Side-chain replacements at a nanobody interface with a red algal protein

The target is a ribosomal protein/NADH dehydrogenase domain-containing protein from Rhodophyta.

Target sequence: MSWRATLSKHIHELRVVYCTKSIASAGTREFIRNEYPILKKFNPGLPIYVRPCEGAEPFVAVRLDRGKVERKTTGGMMASEVALSVKLLASSPSNLGIGTPPVLLGGENHNFAHIV

Starting nanobody, numbered sequentially along the chain: QVQLVESGGGLVQPGGSLRLSCAASGSIFSILARGWYRQAPGKQRELVAHIMLSGGTNYADSVKGRFTISRDNAKNTVYLQMNSLKPEDTAVYYCNEITLAAVLSDSDDDDEYYSWGQGTQVTVSS

Backbone model:
């Protein structure tokens, strides 16, 4: 099964933040243009939030079980590297059948709004 | 097509350090990421670290702050500096390359897009 088709089985939310103008965000903008339609098609119930924000340092973030958030800055990346980052974030080592499930962060609210 | 040769493994005491090297030969076109996975006895292979073509890095939570990935593009070589080693780090460490096709394809078979070295044993024992 391709990583695009199974994304919603591993993550509860994908968030993409980028600058509308900067060269540093060019790969992130291209990632959204190329990938958003197919990711949404294969994962219709997965929230995918796309946040253009002039001056922002670009990043991708995923929300996992128990409110855990993992993110990766994407400045300077090509679109394919942004895609690989999303694939790897969704396939964290603890989710590859090795080790214990991710640790619950004590019920604290880890909202993307606090991280952006 | 591509041969990956690991070196630098061995036996070390807890708290010690090792530096792994992975030299690549053959075509390097379309390589998106290079890095390291490890497999302990009875466990599945897990990601340790990758470095992207653009220079961005990714680390497993269990090694972050202790391991550092780096590269020498002139020598087509990737390094893993492993500090503060623990018995839990004992595993066969495999050098890995991920092609661009791994993210462009919707294929079910990732083995076609991932290249692996033969592995080097790292043993951390008191």
């Amino acid at each position: 099964m391709s990583w695009r088709a199974t994304l919603s089985k591993h993550i509860h939310e994908l968030r993409v933040v980028y600058c509308t103008k900067s060269i540093a965000s060019a790969g992130t903008r291209e990632f959204i243009r190329n990938e958003y339609p197919i990711l949404k098609k294969f994962n219709p119930g997965l929230p995918i939030y796309v946040r253009p924000c002039e001056g922002a340092e670009p990043f991708v973030a995923v929300r996992l079980d128990r409110g855990k958030v993992e993110r990766k800055t994407t400045g300077g990346m090509m679109a394919s590297e942004v895609a690989l980052s999303v694939k790897l974030l969704a396939s964290s080592p603890s989710n590859l059948g090795i080790g214990t499930p991710p640790v619950l962060l004590g019920g604290e609210n880890h909202n993307f709004a606090h991280i952006v | 097509q591509v041969q990956l040769v690991e070196s630098g493994g061995g036996l070390v005491q807890p708290g010690g350090s090792l530096r792994l090297s992975c030299a690549a030969s053959g075509s390097i076109f379309s390589i998106l990421a290079r890095g390291w996975y490890r497999q302990a006895p009875g466990k599945q292979r897990e990601l340790v670290a990758h470095i992207m073509l653009s220079g961005g890095t990714n680390y497993a939570d269990s090694v972050k702050g202790r391991f550092t990935i780096s590269r020498d593009n002139a020598k087509n070589t990737v390094y893993l500096q492993m500090n503060s080693l623990k018995p839990e780090d004992t595993a066969v460490y495999y050098c890995n390359e991920i092609t661009l096709a791994a993210v462009l394809s919707d294929s079910d078979d990732d083995d076609e897009y991932y290249s692996w070295g033969q592995g080097t044993q790292v043993t951390v024992s008191s």

All structures and outcomes are computed rather than measured, with each effect reflecting how favorably a predicted interface is rated.

The first candidate combines M52F and N58D in the binder's CDR2, and it outperforms the starting nanobody in silico. Met52 lies against the target's Glu81 and Leu84, whereas Phe52 lies against Met77 and Glu81. Asn58 only grazes the target's Lys72, but Asp58 rests against it in a salt bridge. Both the aromatic packing and the charge pairing could help, and their shares cannot be separated here. The candidate becomes the parent sequence, on which further replacements are made.

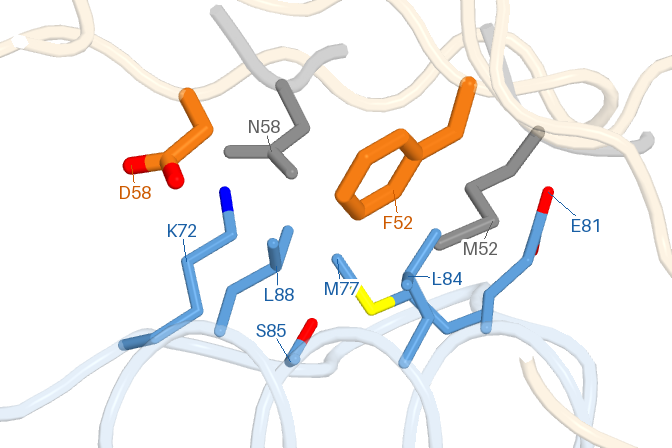
M52F and N58D near the target's Lys72, Met77, Glu81 and Leu84, with old side chains in gray, new ones in orange and target residues in blue. Only one of the repeated predictions is pictured each time, with dashes for its possible hydrogen bonds; only those that persist from model to model count as bonds in the text.

Pairing L32R in CDR1 with F52I in CDR2 gives a far poorer predicted binder. In the parent sequence, Leu32 sits against the target helix at Ser80, Glu81 and Leu84, and Phe52 shares the contact with Glu81. The candidate cannot be placed reliably on the target. A long, charged side chain may suit this patch badly, or the loss of the ring may matter, or both. Neither replacement is kept.

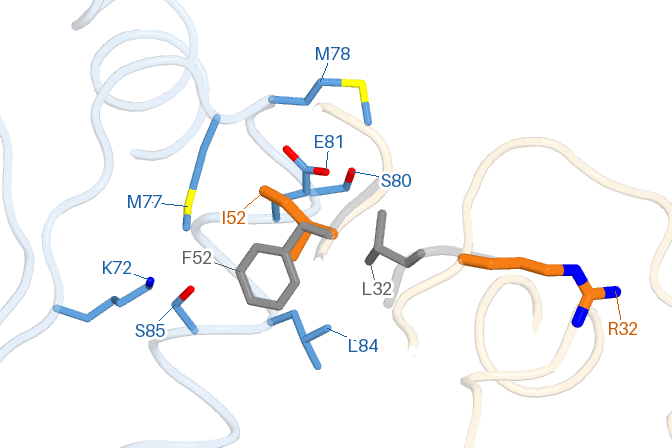
L32R and F52I, laid onto the parent's pose, near the target's Met77, Ser80, Glu81 and Leu84.

With D110E in CDR3, predicted affinity is essentially unchanged. Both acids form a salt bridge with the target's Lys87, and the longer glutamate also reaches the target's Ile98. The pose shifts, and the binder's Asp108 loses its backbone hydrogen bond to the target's Met1. Either acid seems adequate, and the parent sequence keeps Asp110.

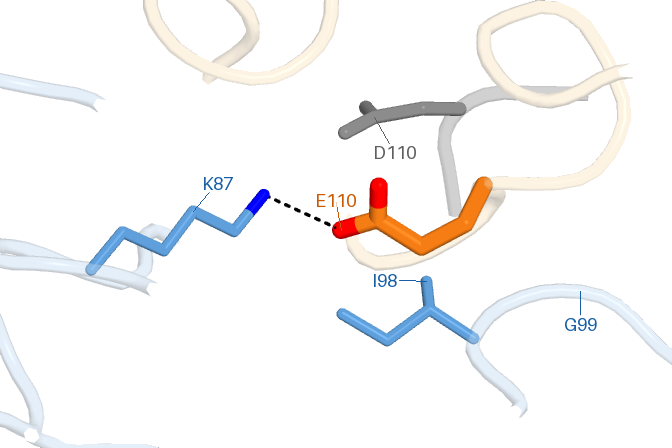
D110E beside the target's Lys87, Ile98 and Gly99.

A candidate carrying D108N and D111H, both in CDR3, performs about as well as the parent sequence in silico. Asp108 touches the target's Met1 and bonds to it backbone to backbone, while Asn108 hydrogen-bonds to the backbone of Met1 and Trp3. Binder residue 111 has no lasting contact in either form. In the shifted pose, the binder's Tyr114 meets the target's Leu96. These two negative charges appear dispensable, but the replacements bring no advantage and are set aside.

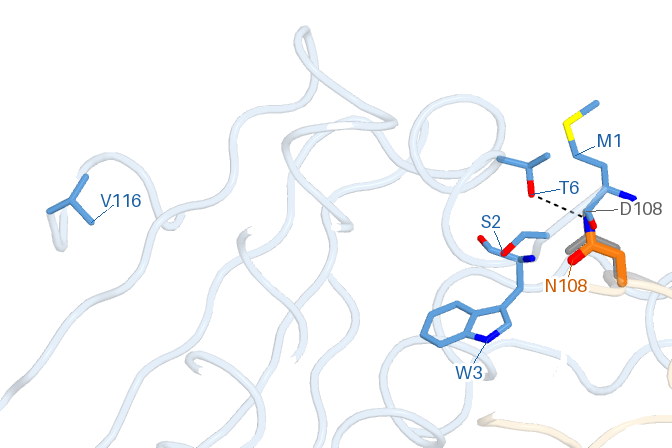
D108N beside the target's Met1, Ser2, Trp3 and Thr6.

Combining D106L with D110E in CDR3 leaves predicted affinity about level. Asp106 shares a backbone hydrogen bond with the target's Ser2, whereas Leu106 finds no stable partner. Glu110 preserves the salt bridge to the target's Lys87. As the pose shifts, the binder's Phe52 gains contact with Lys72 and its Asp108 loses the backbone bond to Met1. The gains and losses may be minor or may cancel, and the parent sequence stands.

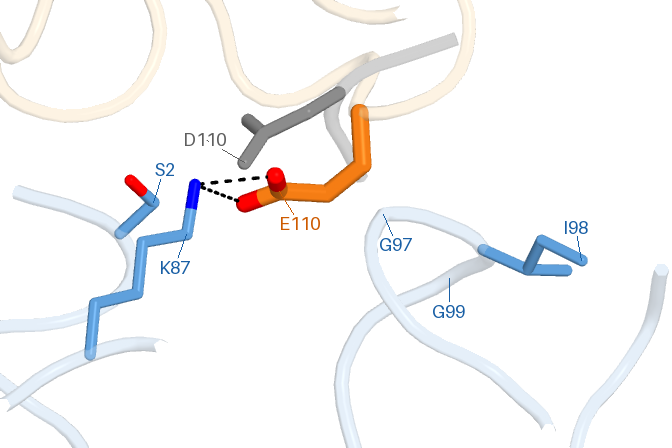
D110E with the target's Ser2, Lys87 and Ile98.

The replacement S54N in CDR2 decreases predicted affinity. Ser54 holds the target's Glu81 through both its backbone and its hydroxyl. Asn54 keeps the backbone bond, but its side chain instead bonds to the backbone of the target's Gly75 and leans on Gly76. Nearby, the binder's Leu32 loses contact with Glu81, its Leu53 trades Met78 for Glu81, and its Phe52 gains Lys72. The new contacts apparently do not make up for a short hydroxyl well placed against a carboxylate, so Ser54 stays.

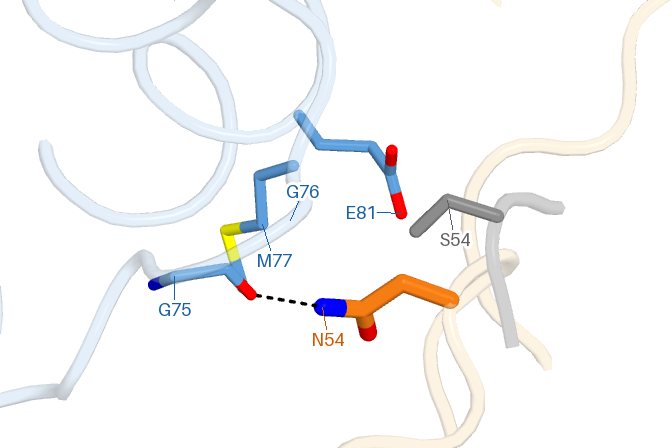
S54N among the target's Gly75, Gly76, Met77 and Glu81.

The candidate with D58I in CDR2 underperforms the parent sequence in silico. Ile58 still touches the target's Lys72 and adds Ser85, but it cannot form the salt bridge that Asp58 makes. This suggests that pairing with the lysine's charge is worth more here than extra nonpolar surface. Asp58 is retained.

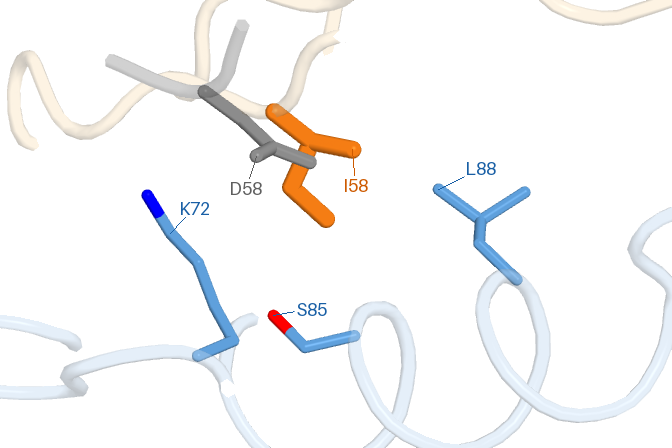
D58I next to the target's Lys72, Ser85 and Leu88.

Predicted affinity decreases sharply with F52P in CDR2. Phe52 covers the target's Met77 and Glu81, while the proline candidate has no dependable pose from which to read contacts. Proline removes the aromatic surface and restricts the backbone, which might also disturb the neighboring binder residues that hold Glu81. The replacement is dropped.

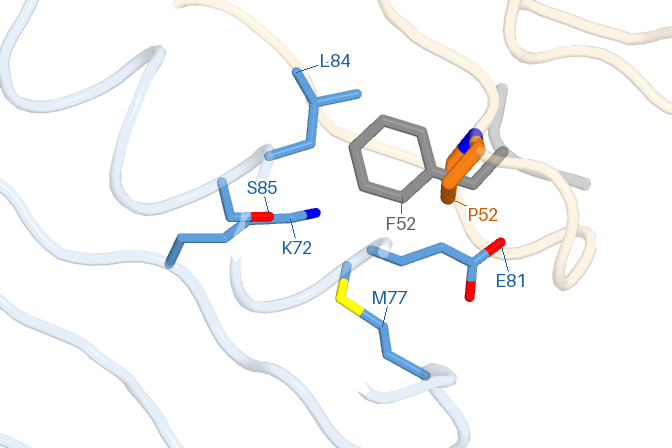
F52P, laid onto the parent's pose, near the target's Lys72, Met77, Glu81 and Leu84.

The replacement D106G in CDR3 yields a better predicted binder. The backbone hydrogen bond at this position moves from the target's Ser2 to Trp3. Along the loop, Ser107 gains a backbone bond to the target's Lys87, and Asp108 gives up its backbone bond with Met1 for a hydrogen bond to His10. The binder's Phe52 also picks up Lys72. Since leucine at 106, tried alongside D110E, brings no gain, removing the charge is probably not the whole explanation. Glycine's backbone freedom may let the loop settle more favorably, and D106G joins the parent sequence.

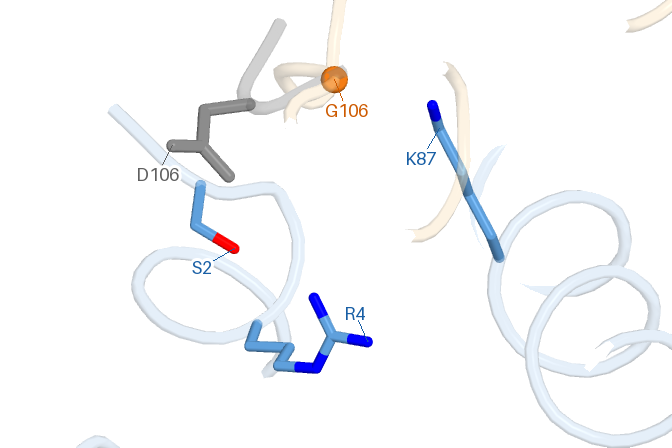
D106G with the target's Ser2, Arg4 and Lys87.

With S54P in CDR2, the candidate underperforms by a wide margin in silico. Proline has neither a hydroxyl nor a backbone NH, so it cannot donate hydrogen bonds to the target's Glu81 as serine can. That loss is a plausible cause, although the candidate's placement is too uncertain to confirm it. The parent sequence is unchanged.

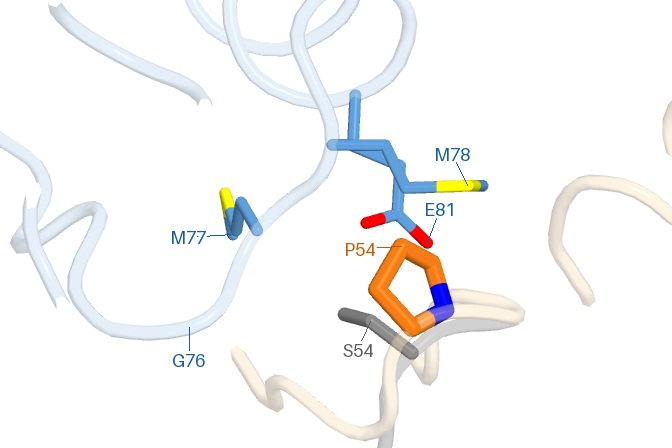
S54P, laid onto the parent's pose, beside the target's Gly76, Met77, Met78 and Glu81.

Introducing F52W in CDR2 makes a much poorer predicted binder. In the current parent sequence, Phe52 nestles among the target's Lys72, Met77, Glu81 and Leu84, and with tryptophan no trustworthy pose emerges. Aromatic character alone is evidently insufficient, and the double ring may be too large for a space that accepts methionine or phenylalanine. Phe52 remains.

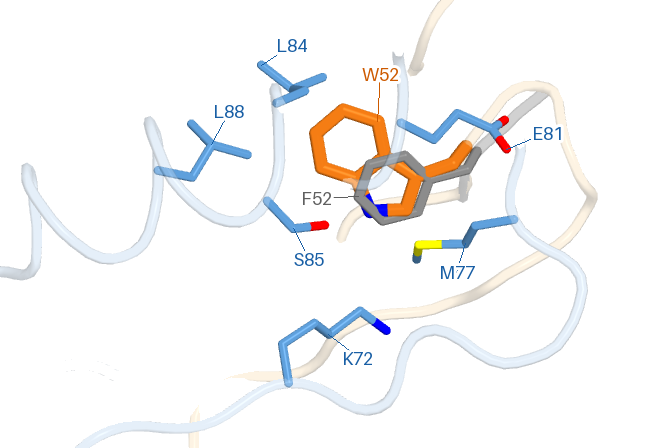
F52W, laid onto the parent's pose, among the target's Lys72, Met77, Glu81 and Leu84.

When S54N is made in the parent sequence that now carries Gly106, predicted affinity decreases greatly. Asn54 again keeps the backbone bond to the target's Glu81 and exchanges serine's side-chain bond for contacts with Gly75 and Gly76. This time the pose shifts, bringing the binder's His50 against the target's Leu88. A loss in both backgrounds strengthens the case for the serine hydroxyl, though the contacts do not explain why this one is larger. Ser54 is kept.

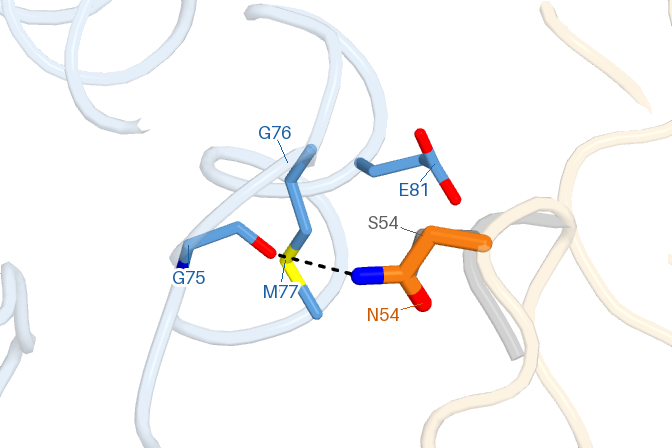
S54N, with the old binder laid onto the new pose, near the target's Gly75, Gly76, Met77 and Glu81.

The candidate bearing G56V in CDR2 outperforms the parent sequence in silico. Gly56 makes no consistent contact, whereas Val56 rests on the target loop at Gly76 and Met77. The pose shifts, and the binder's Gly106 gains a backbone bond to Ser2. Meanwhile its Phe52 lets go of Lys72 and Leu84, and its Thr57 loses a backbone bond to Lys72. Covering the loop with a compact nonpolar group seems to help outweigh those losses. G56V is carried forward.

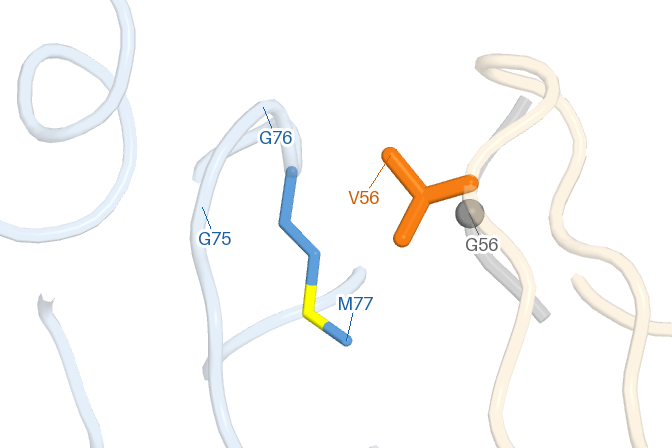
G56V against the target's Gly75, Gly76 and Met77.

Together, V56Y in CDR2 and A102E in CDR3 produce a far poorer predicted binder. Tyr56 keeps the target's Met77, leaves Gly76, and reaches Lys72 and Thr73, bonding to the backbone of the latter. Glu102 lies against the target's Lys87 and forms a salt bridge in place of Ala102's backbone bond. These contacts look attractive, but the pose shifts, parting the binder's Ile98 from Leu88 and its Gly106 from Ser2. The larger side chains may compromise the overall fit, though neither can be blamed alone. Both are discarded.

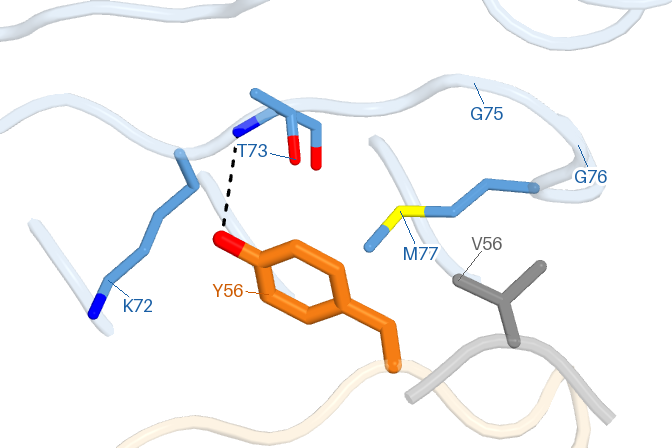
V56Y beside the target's Lys72, Thr73, Gly76 and Met77.

Predicted affinity holds roughly steady with S107F in CDR3. Ser107 offers a backbone bond to the target's Lys87, while Phe107 presses against Trp3, Leu7, His10, Lys87 and Ala90. In the shifted pose, the binder's framework residue Gln44 meets Pro93, and its Gly106 loses the bond to Ser2. There appears to be room for a ring, but the added packing may only repay the lost hydrogen bonds. The parent sequence keeps Ser107.

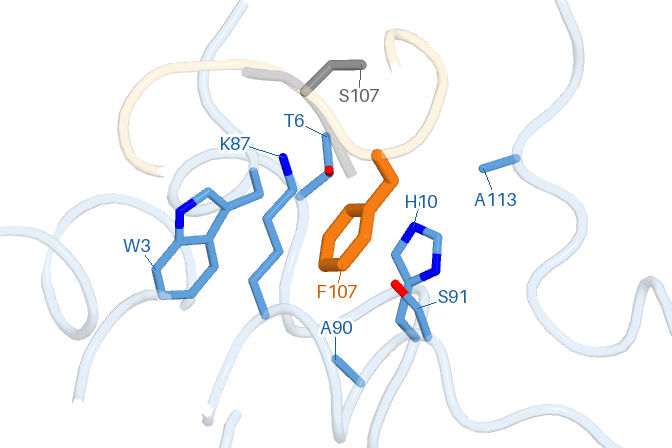
S107F, with the old binder laid onto the new pose, among the target's Trp3, His10, Lys87 and Ala90.

The candidate with L32F in CDR1 underperforms heavily in silico. Phe32 touches the same target residues as Leu32, namely Ser80, Glu81 and Leu84, yet the pose moves. The binder's Gln44 gains Pro93 and its Phe52 regains Leu84, while its Ile98 loses Leu88 and its Gly106 loses the bond to Ser2. The bulkier, flatter side chain may seat the binder less well on the helix, although the contacts alone do not account for so large a drop. Leu32 stays.

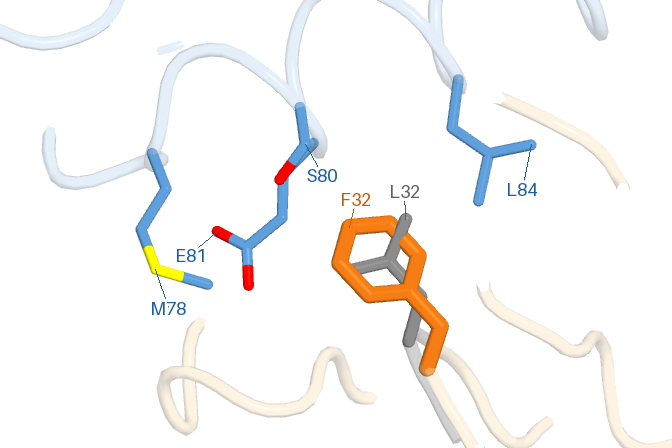
L32F against the target's Met78, Ser80, Glu81 and Leu84.

At the same position, L32Y decreases predicted affinity steeply. Leucine's contacts with the target's Ser80, Glu81 and Leu84 give way to a complex with no reliable arrangement. Taken with the phenylalanine result, this suggests that the site accommodates a branched aliphatic group much better than a ring. The replacement is not adopted.

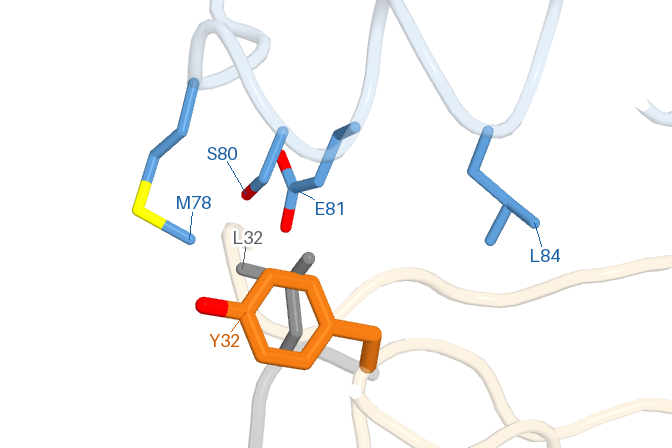
L32Y with the target's Met78, Ser80, Glu81 and Leu84.

The best design overall carries M52F, G56V, N58D and D106G. It is a far better predicted binder than the starting nanobody, and its interface is modelled with confidence.

Final sequence: QVQLVESGGGLVQPGGSLRLSCAASGSIFSILARGWYRQAPGKQRELVAHIFLSGVTDYADSVKGRFTISRDNAKNTVYLQMNSLKPEDTAVYYCNEITLAAVLSGSDDDDEYYSWGQGTQVTVSS

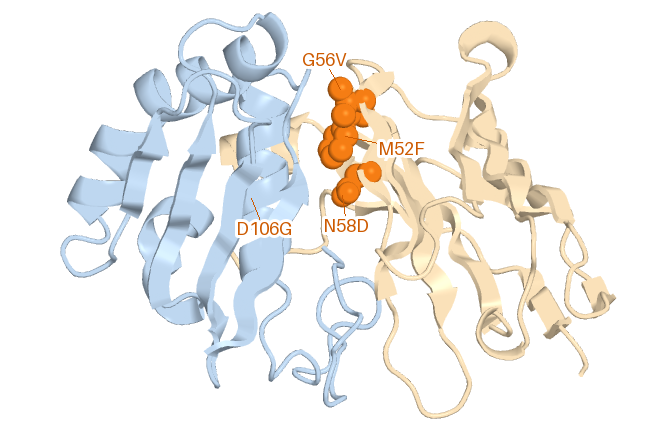
The whole final complex, with the target in pale blue, the binder in pale orange and the side chains that differ from the start as orange spheres.

Against this target, the predictions favor closely sized side chains on the helix from Ser80 to Leu88 and on the loop before it. On the binder, this means leucine at 32 against Ser80, Glu81 and Leu84, phenylalanine at 52 over Met77 and Glu81, and a compact valine at 56 on Gly76 and Met77. The favored polar partners are serine at 54 for the target's Glu81 and aspartate at 58 for its Lys72. The binder's Leu53, Ile98 and Val103 add packing on Met78, Leu84 and Leu88, though alternatives to them are untested.

In CDR3, the predictions favor glycine at 106, in a loop whose backbone bonds to the target's Ser2, Trp3, Arg4 and Lys87 while its Asp108 engages Thr6 and His10. The replacements tried at binder positions 107, 108, 110 and 111 make little difference. The changes to avoid, as modelled, are aromatic rings at 32, tryptophan or proline at 52, asparagine or proline at 54, and isoleucine in place of the acid at 58, along with the pairs L32R with F52I and V56Y with A102E. Keeping the fit around the target's Glu81 appears to count for more than adding contacts with larger side chains.